Side-chain swaps in an antibody Fv against a YgiT-type zinc finger domain protein

The target was a YgiT-type zinc finger domain protein.

Target sequence: MKCMYCQGEMERGTAPFHIDRKSYHLMLDTIPAWVCAQCGEVYFDEAEADTIQQIIRAVDEKTEKMSVSV

Starting Fv: VH: QVQLVQSGAEVKKPGASVKVSCKASGYTFTNSFINWVRQAPRQGLEWMGMIATGFDTIRYAQKFKDRVTMTRDTSTSTVYMELSSLRSEDTAVYYCARHYLRNGLLRLDYWGQGTLVTVSS VL: DIVMTQTPLSLSVTPGQPASISCRSSESVLERNGFSLLYWYLHKPGQPPQLLIYLASFQASGVPDRFSGSGSGTDFTLKISRVEAEDVGVYYCMQESEDSITFGGGTKVEIK

Structure prediction before any mutation:
Amino acid sequence: MKCMYCQGEMERGTAPFHIDRKSYHLMLDTIPAWVCAQCGEVYFDEAEADTIQQIIRAVDEKTEKMSVSV
Amino acid sequence: QVQLVQSGAEVKKPGASVKVSCKASGYTFTNSFINWVRQAPRQGLEWMGMIATGFDTIRYAQKFKDRVTMTRDTSTSTVYMELSSLRSEDTAVYYCARHYLRNGLLRLDYWGQGTLVTVSS
Amino acid sequence: DIVMTQTPLSLSVTPGQPASISCRSSESVLERNGFSLLYWYLHKPGQPPQLLIYLASFQASGVPDRFSGSGSGTDFTLKISRVEAEDVGVYYCMQESEDSITFGGGTKVEIK
């Protein structure tokens, strides 16, 4: 499988995932992924992407509850 | 926190060039593409191209390939987009937007504030 | 380049009612590892565009659950289950191919 950006080989491995949100920063260190050996482009399979979104949704909901009172 | 800050508004005459800057902060600059997207008055978003900030890949939209040049300066975490041979149709707000390579899910997740370029005689 | 066609061009919606926006591509949107490289953005007046939906169906950071995306191949849909006043703006679909990015023409959503 070839990287669409640099034509490097996509290798099965792991990658970190991180995202900056308004009220928090999330880092997941070791997520199964396809990683370009040349440029580092990352692709997550549907199962990993769904899991990451579920985690983000849960943290969004919890942090929103902590900040709703004015 | 991720931030893209663009240079200020510009007024140009037809036939001139404009160079818009986009300074990135809050992430590892070299792990990205910076995309340029414009919006002319009463029109939609139009992708102009992208430049890798950590390796030698630049892609220009076919419409702009003969007039656009994108460059980067890693020492200042800044990308530049230069559009030459300006026409009145190039009047638009120009945005830079990030694609972070170490994340694989998101595209164009952070945008600059936009730079208005006005081309008038 | 792939042409992305959005319908309708504009929507005038009573608050609390659903809205649906269609995005059709001239050729199949690229898939990577089972994900369509198809994205939805909201451009509110006076702000830069905001990512709403990534990979056709996943909600971006801070996006309310009332926004959902679906579709594959050439046909994609953004749904807003209950439109609120803050949802006013122009919605764009976007596709990423190996060598280019293309936005749809936009769908203006406003409150009537």

Every structure and binding outcome here came from prediction, and nothing was measured.

The first mutant changed heavy-chain Phe33 to Tyr and heavy-chain Tyr110 to Asn (numbering runs sequentially along each chain). Phe33, in CDR-H1, had rested against target Tyr5, while Tyr110, in CDR-H3, had no lasting contact. This variant was predicted to lose affinity. It could not be placed reliably on the target, so contacts offered no explanation, and the starting design remained the current lead.

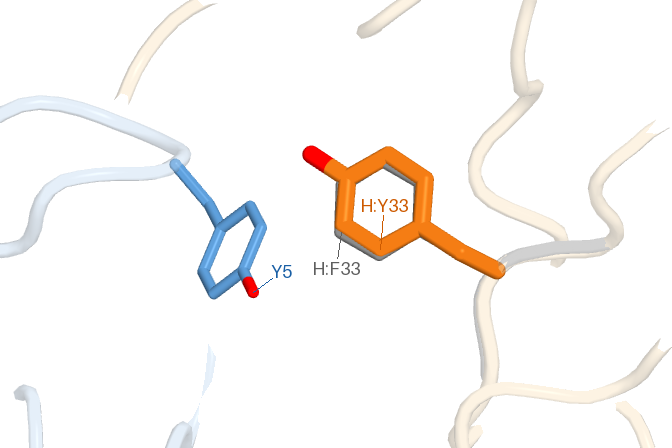
Heavy-chain Phe33 to Tyr beside target Tyr5, overlaid on the earlier pose, with the old side chain gray, the new one orange and the target blue. Throughout, dashed lines are the polar contacts of just the one model drawn; some don't hold up in repeat predictions, and the text doesn't count them.

The next mutant swapped heavy-chain Arg102 to Gly and Leu106 to Thr, both in CDR-H3. Arg102 had only grazed target Gly40, and Leu106 had no steady partner. Together, the swaps improved predicted binding, and both were carried forward. The Gly102 backbone hydrogen-bonded to target Glu41, while Thr106 packed against target Tyr5 and replaced heavy-chain Arg107 as a hydrogen-bond partner for it. Heavy-chain Phe33 and Thr57 also reached target Cys6. Smaller side chains may have let the loop settle closer, though neither swap was tested alone.

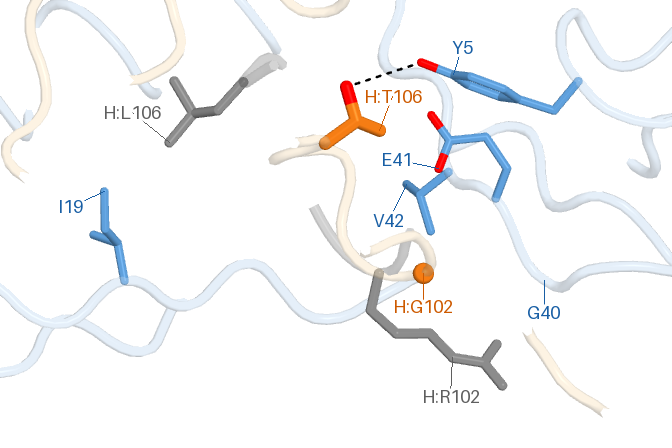
Heavy-chain Arg102 to Gly and Leu106 to Thr, with target Tyr5, Gly40 and Glu41.

Light-chain Phe58 to Leu altered a CDR-L2 residue that had lain against target Ile19, Arg21 and Ile56. In the model, this mutant engaged the target more strongly than the current lead did, and took its place. Leu58 kept only the Arg21 contact, and heavy-chain Arg59 stopped packing against target Tyr5. The contacts therefore did not explain the gain.

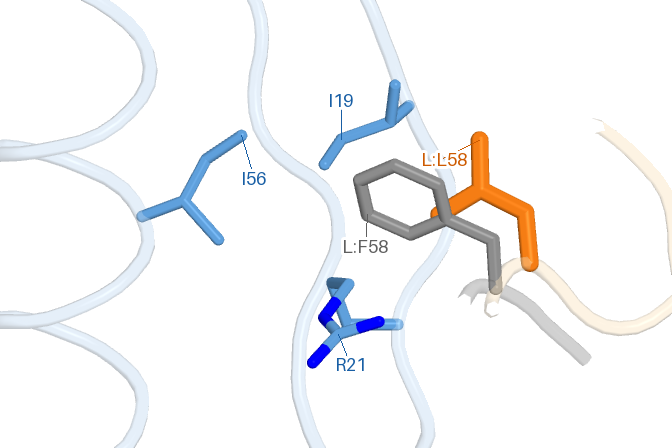
Light-chain Phe58 to Leu, with target Ile19, Arg21 and Ile56.

Heavy-chain Leu105 to Asn came paired with light-chain Leu30 to Tyr. Leu105, in CDR-H3, had covered target Phe17 and Ile19, and Leu30, in CDR-L1, had touched target Met4. Under these swaps, computed affinity went down, and they were dropped. Asn105 hydrogen-bonded to the backbone of target His18, Tyr30 stayed on Met4, and light-chain Arg32 gained packing against target Glu41. Possibly the polar contact was a poor trade for burying hydrophobic surface.

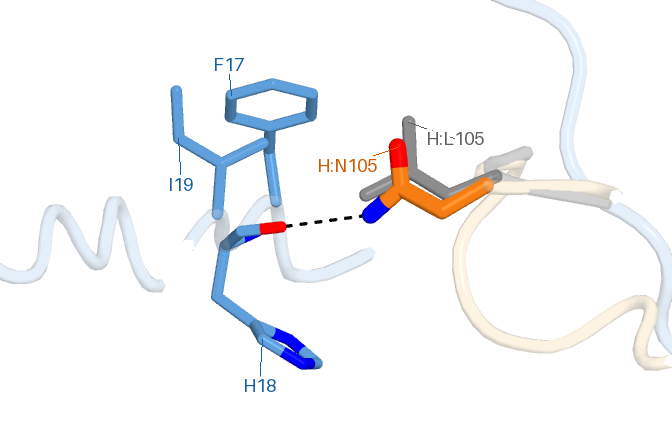
Heavy-chain Leu105 to Asn, with target Phe17, His18 and Ile19.

In CDR-H2, heavy-chain Phe55 to Gly was combined with Thr57 to Ser. Phe55 had spanned target Cys6, Gln38 and Cys39, while Thr57 had packed against Cys6 and hydrogen-bonded to its backbone. With both in place, predicted binding fell, so the current lead stood. Gly55 made no steady contact, and Ser57 still touched Cys6 but bonded to the backbone of target Tyr5 instead. Losing the broad aromatic ring seemed the likelier cause.

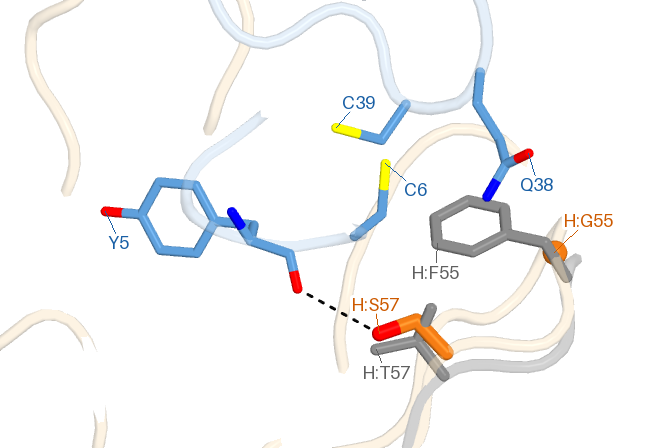
Heavy-chain Thr57 to Ser and Phe55 to Gly, with target Tyr5, Cys6, Gln38 and Cys39.

Heavy-chain Leu105 to Thr, made alone, replaced the side chain lying on target Phe17 and Ile19. The prediction classed it as strongly affinity-lowering, and it was discarded. Thr105 held no stable contact, and heavy-chain Phe33 and Thr57 let go of target Cys6. Contacts gained from heavy-chain Gly102 to target Glu41 and from light-chain Phe35 to target Ile56 did not compensate. Threonine was probably too short and polar for this hydrophobic patch.

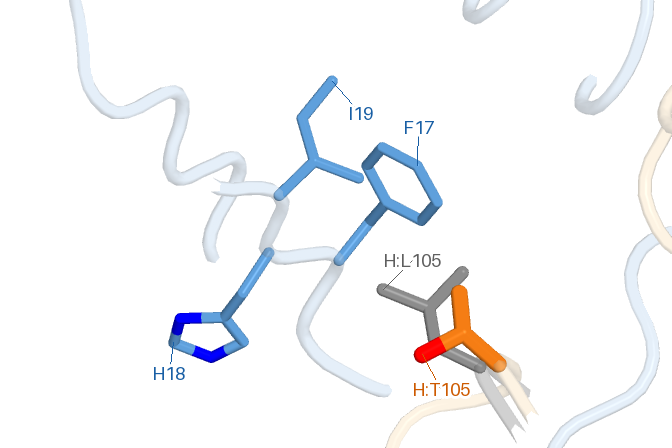
Heavy-chain Leu105 to Thr, with target Phe17, His18 and Ile19.

Another mutant carried heavy-chain Gly102 to Phe and light-chain Leu37 to Glu. In the current lead, Gly102 only brushed target Glu41, and Leu37, in CDR-L1, skimmed target Met4 and Tyr5. The variant was predicted to lose a great deal of affinity and was not kept. No dependable bound structure emerged, so crowding by the ring and an awkwardly placed charge were only guesses at the cause.

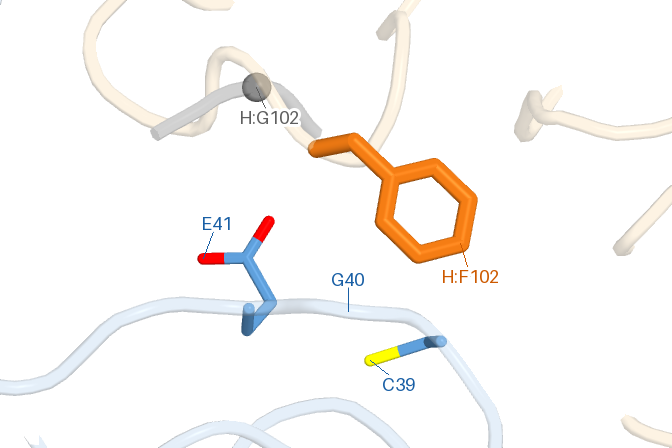
Heavy-chain Gly102 to Phe, with target Cys39, Gly40 and Glu41.

Heavy-chain Leu105 to Val was tried with light-chain Leu37 to Lys. The former leucine had sat on target Phe17 and Ile19, the latter at the edge of target Met4 and Tyr5. Once introduced, the pair impaired modelled binding and was set aside. Val105 reached Phe17 but not Ile19, while Lys37 packed against Met4 and hydrogen-bonded to Tyr5. Heavy-chain Arg59 and Gly102 also regained contacts with target Tyr5 and Glu41, respectively. Valine's shorter reach, or the cost of partly burying lysine, may have outweighed these additions.

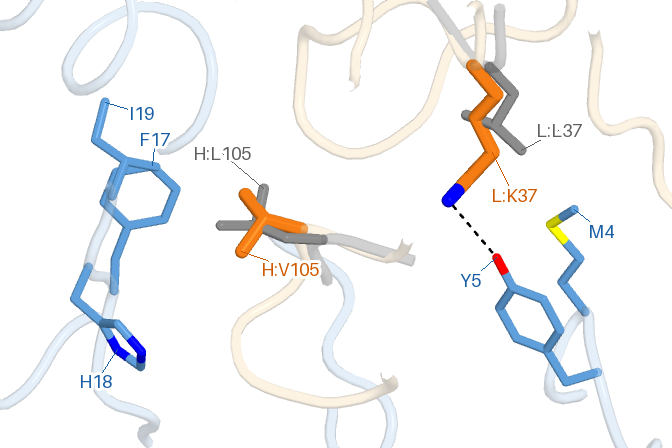
Heavy-chain Leu105 to Val and light-chain Leu37 to Lys, with target Met4, Tyr5, Phe17 and Ile19.

Heavy-chain Asn103 to Pro changed a CDR-H3 residue that had hydrogen-bonded to target His18. This mutant was expected to hold the target less strongly than the current lead, which stayed in place. Pro103 made only glancing contact with target Pro16 and Val42. Proline stiffens the backbone and lacks an amide hydrogen, either of which might have disturbed the loop's fit.

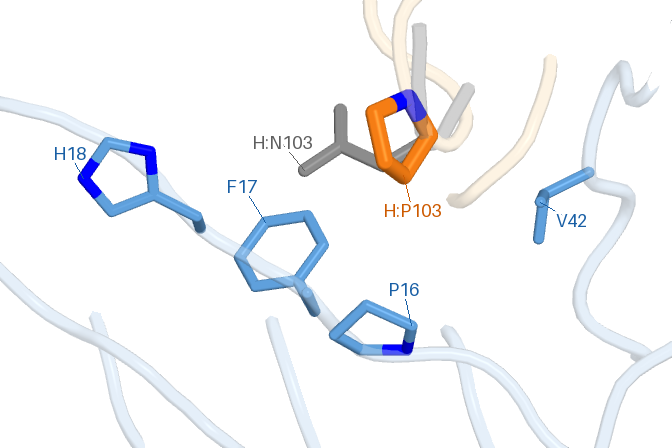
Heavy-chain Asn103 to Pro, with target Pro16, His18 and Val42.

Back in CDR-H2, heavy-chain Phe55 to Thr accompanied Arg59 to Val. Phe55 had covered target Cys6, Gln38 and Cys39, whereas Arg59 lightly touched target Met4 and Tyr5. Computed affinity went down sharply, and neither swap was retained. Thr55 reached only Gln38, and Val59 found no steady partner. Lost coverage of the cysteines was a plausible cause, though removing the arginine could have contributed.

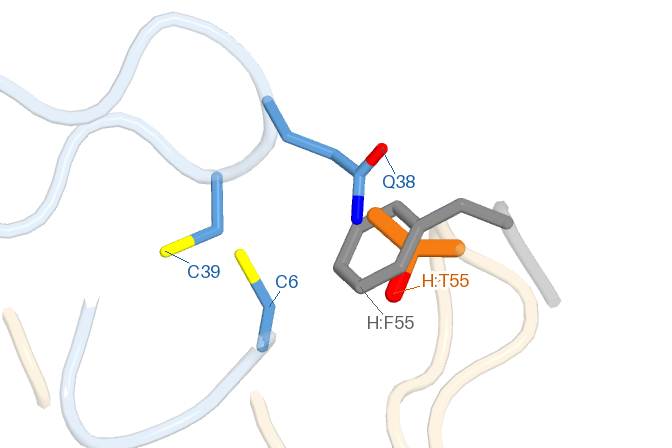
Heavy-chain Phe55 to Thr, with target Cys6, Gln38 and Cys39.

Heavy-chain Phe55 to Gly was then joined by heavy-chain Leu105 to Asp. The ring had rested on target Cys6, Gln38 and Cys39, and the leucine on target Phe17 and Ile19. With these in place, predicted binding fell steeply, leaving the current lead unchanged. Gly55 scarcely reached Gln38, and Asp105 had no lasting contact. Heavy-chain Thr106 and light-chain Glu96 lost packing against target Tyr5 and Met4, respectively, although light-chain Phe35 met target Ile56. Uncovering both patches, and offering a charge to a hydrophobic one, probably accounted for the drop.

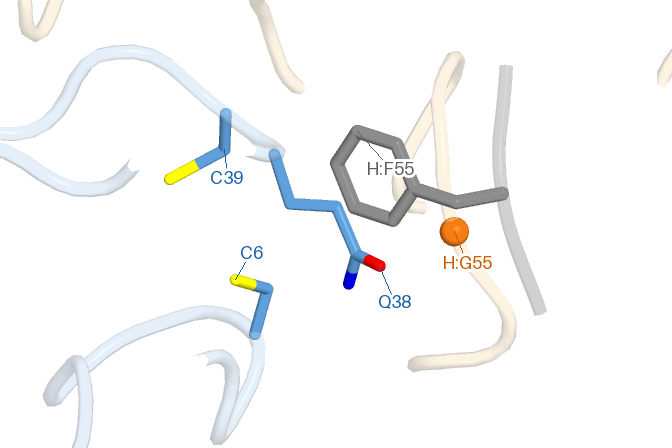
Heavy-chain Phe55 to Gly, with target Cys6, Gln38 and Cys39.

The following mutant combined heavy-chain Asn31 to Lys and Asn103 to Asp. Asn31, in CDR-H1, had no steady contact, and Asn103 had bonded to target His18. The pair was predicted to be affinity-enhancing, and this mutant became the current lead. Lys31 hydrogen-bonded to the backbone of target Gln38. The backbones of heavy-chain Asp103 and Gly102 bonded to target Glu41, and heavy-chain Leu101 packed against target Cys39 and Glu41.

There were costs too: Asp103 put a negative charge near Glu41, and packing was lost between heavy-chain His99 and target Tyr5, heavy-chain Leu105 and target Ile19, and light-chain Glu96 and target Met4. The new contacts apparently mattered more, but neither swap could be credited alone.

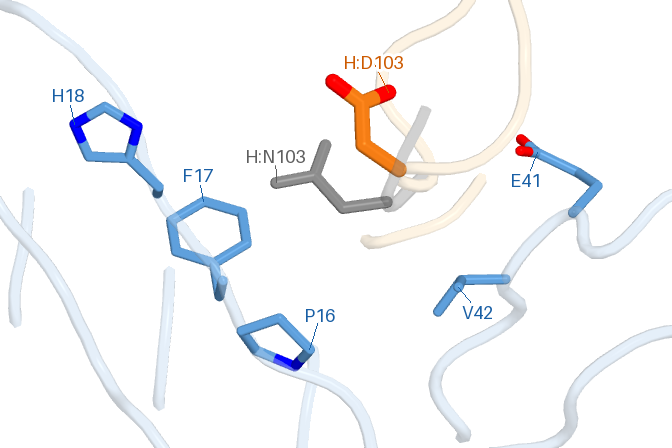
Heavy-chain Asn103 to Asp, with target His18, Glu41 and Val42.

Heavy-chain Leu101 to His was tested alongside heavy-chain Phe55 to Gly. Leu101, in CDR-H3, had nestled against target Tyr5, Cys39 and Glu41, and Phe55 against target Cys6, Gln38 and Cys39. The modelled mutant engaged the target far less strongly than the current lead did and was dropped. His101 kept the leucine's partners and added a hydrogen bond to Glu41, but Gly55 merely grazed Gln38. Heavy-chain Lys31, Phe33 and Gly102 lost their holds on target Gln38, Cys6 and Glu41, while light-chain Arg32 and Asp65 gained contacts with target Met4 and Lys22. The missing ring was again the main suspect, without clearing histidine.

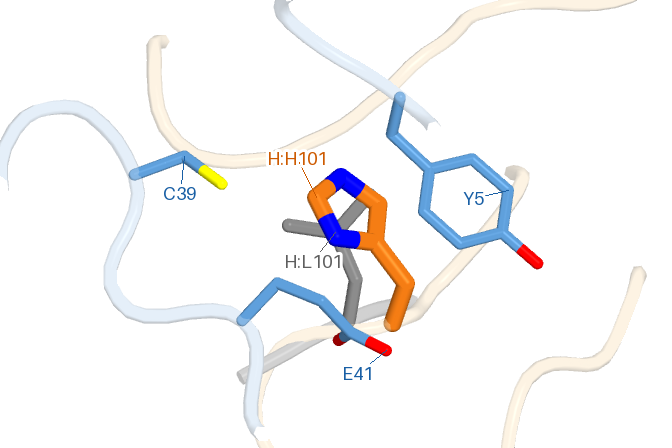
Heavy-chain Leu101 to His, with target Tyr5, Cys39 and Glu41.

In CDR-L1, light-chain Arg32 to Tyr came with Phe35 to Val. Arg32 had formed a salt bridge with target Glu41, bonded to the backbone of target Val42 and leaned on target Tyr43, while Phe35 had touched target Phe17. Under these swaps, expected affinity went far down, and the current lead stood. The complex could not be modelled with confidence, so any reason was tentative, but tyrosine lacks the charge that the salt bridge required.

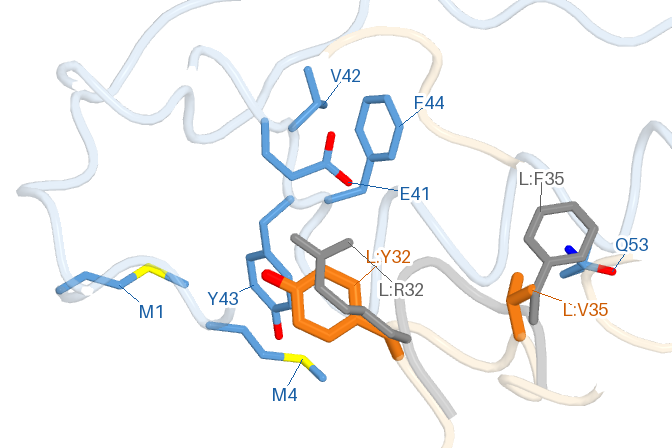
Light-chain Arg32 to Tyr and Phe35 to Val, overlaid on the earlier pose, with target Glu41, Val42 and Tyr43.

Heavy-chain Gly102 to Arg was paired with light-chain Asp99 to Thr. The Gly102 backbone had bonded to target Glu41, and Asp99, in CDR-L3, had no stable contact. With both in place, computed binding fell, and they were not kept. Arg102 only skimmed target Cys39 and Gly40, and Thr99 stayed unengaged. Heavy-chain Lys31 and Asp103 lost their hydrogen bonds, although Asp103 no longer sat near the charge of Glu41 and light-chain Arg32 reached target Met4. Arginine's bulk may have held the loop away.

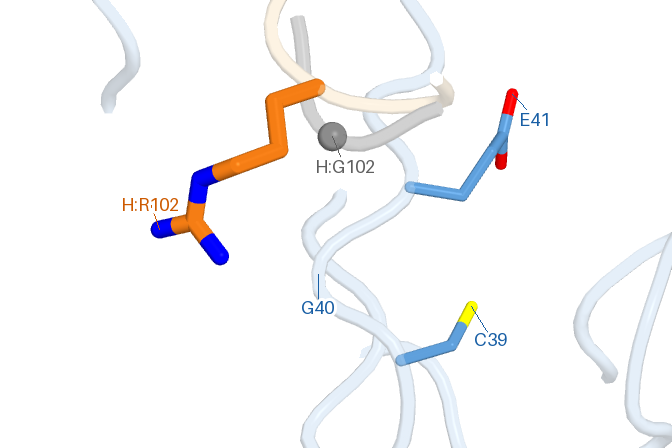
Heavy-chain Gly102 to Arg, with target Cys39, Gly40 and Glu41.

The best design overall carried heavy-chain Asn31 to Lys, Arg102 to Gly, Asn103 to Asp and Leu106 to Thr, plus light-chain Phe58 to Leu. It was predicted to bind far better than the start, with a confidently modelled interface.

Final Fv: VH: QVQLVQSGAEVKKPGASVKVSCKASGYTFTKSFINWVRQAPRQGLEWMGMIATGFDTIRYAQKFKDRVTMTRDTSTSTVYMELSSLRSEDTAVYYCARHYLGDGLTRLDYWGQGTLVTVSS VL: DIVMTQTPLSLSVTPGQPASISCRSSESVLERNGFSLLYWYLHKPGQPPQLLIYLASLQASGVPDRFSGSGSGTDFTLKISRVEAEDVGVYYCMQESEDSITFGGGTKVEIK

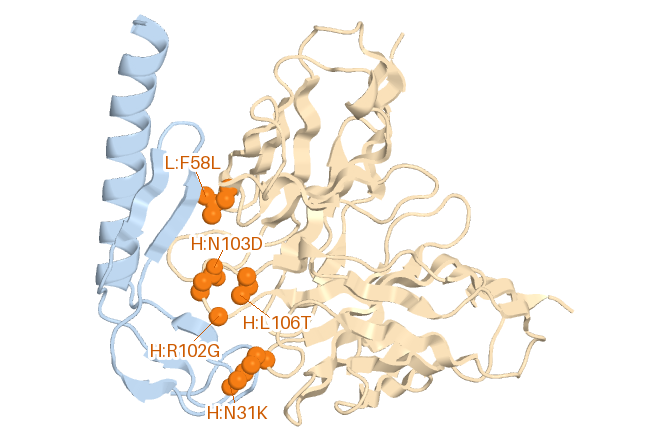
The whole final complex, with the target pale blue, the binder pale orange and the side chains that differ from the start as orange spheres.

For this target, the predictions favored a CDR-H3 whose backbone could bond to target Glu41, with glycine at heavy-chain 102 and a small polar threonine at 106 facing target Tyr5. They favored heavy-chain Lys31 and Asp103 as a pair, and leucine over phenylalanine at light-chain 58. The preferred interface also kept phenylalanines at heavy-chain 33 and 55, covering target Tyr5, Cys6 and Cys39, and positively charged light-chain Arg32 beside target Glu41, though that evidence came from paired swaps.

Leucine did best at heavy-chain 105, near target Phe17 and Ile19, even though it was not among the final model's main contacts. The predictions argued against shorter or polar residues there, proline at heavy-chain 103 and, less directly, bulk at heavy-chain 102 or a small side chain at heavy-chain 55.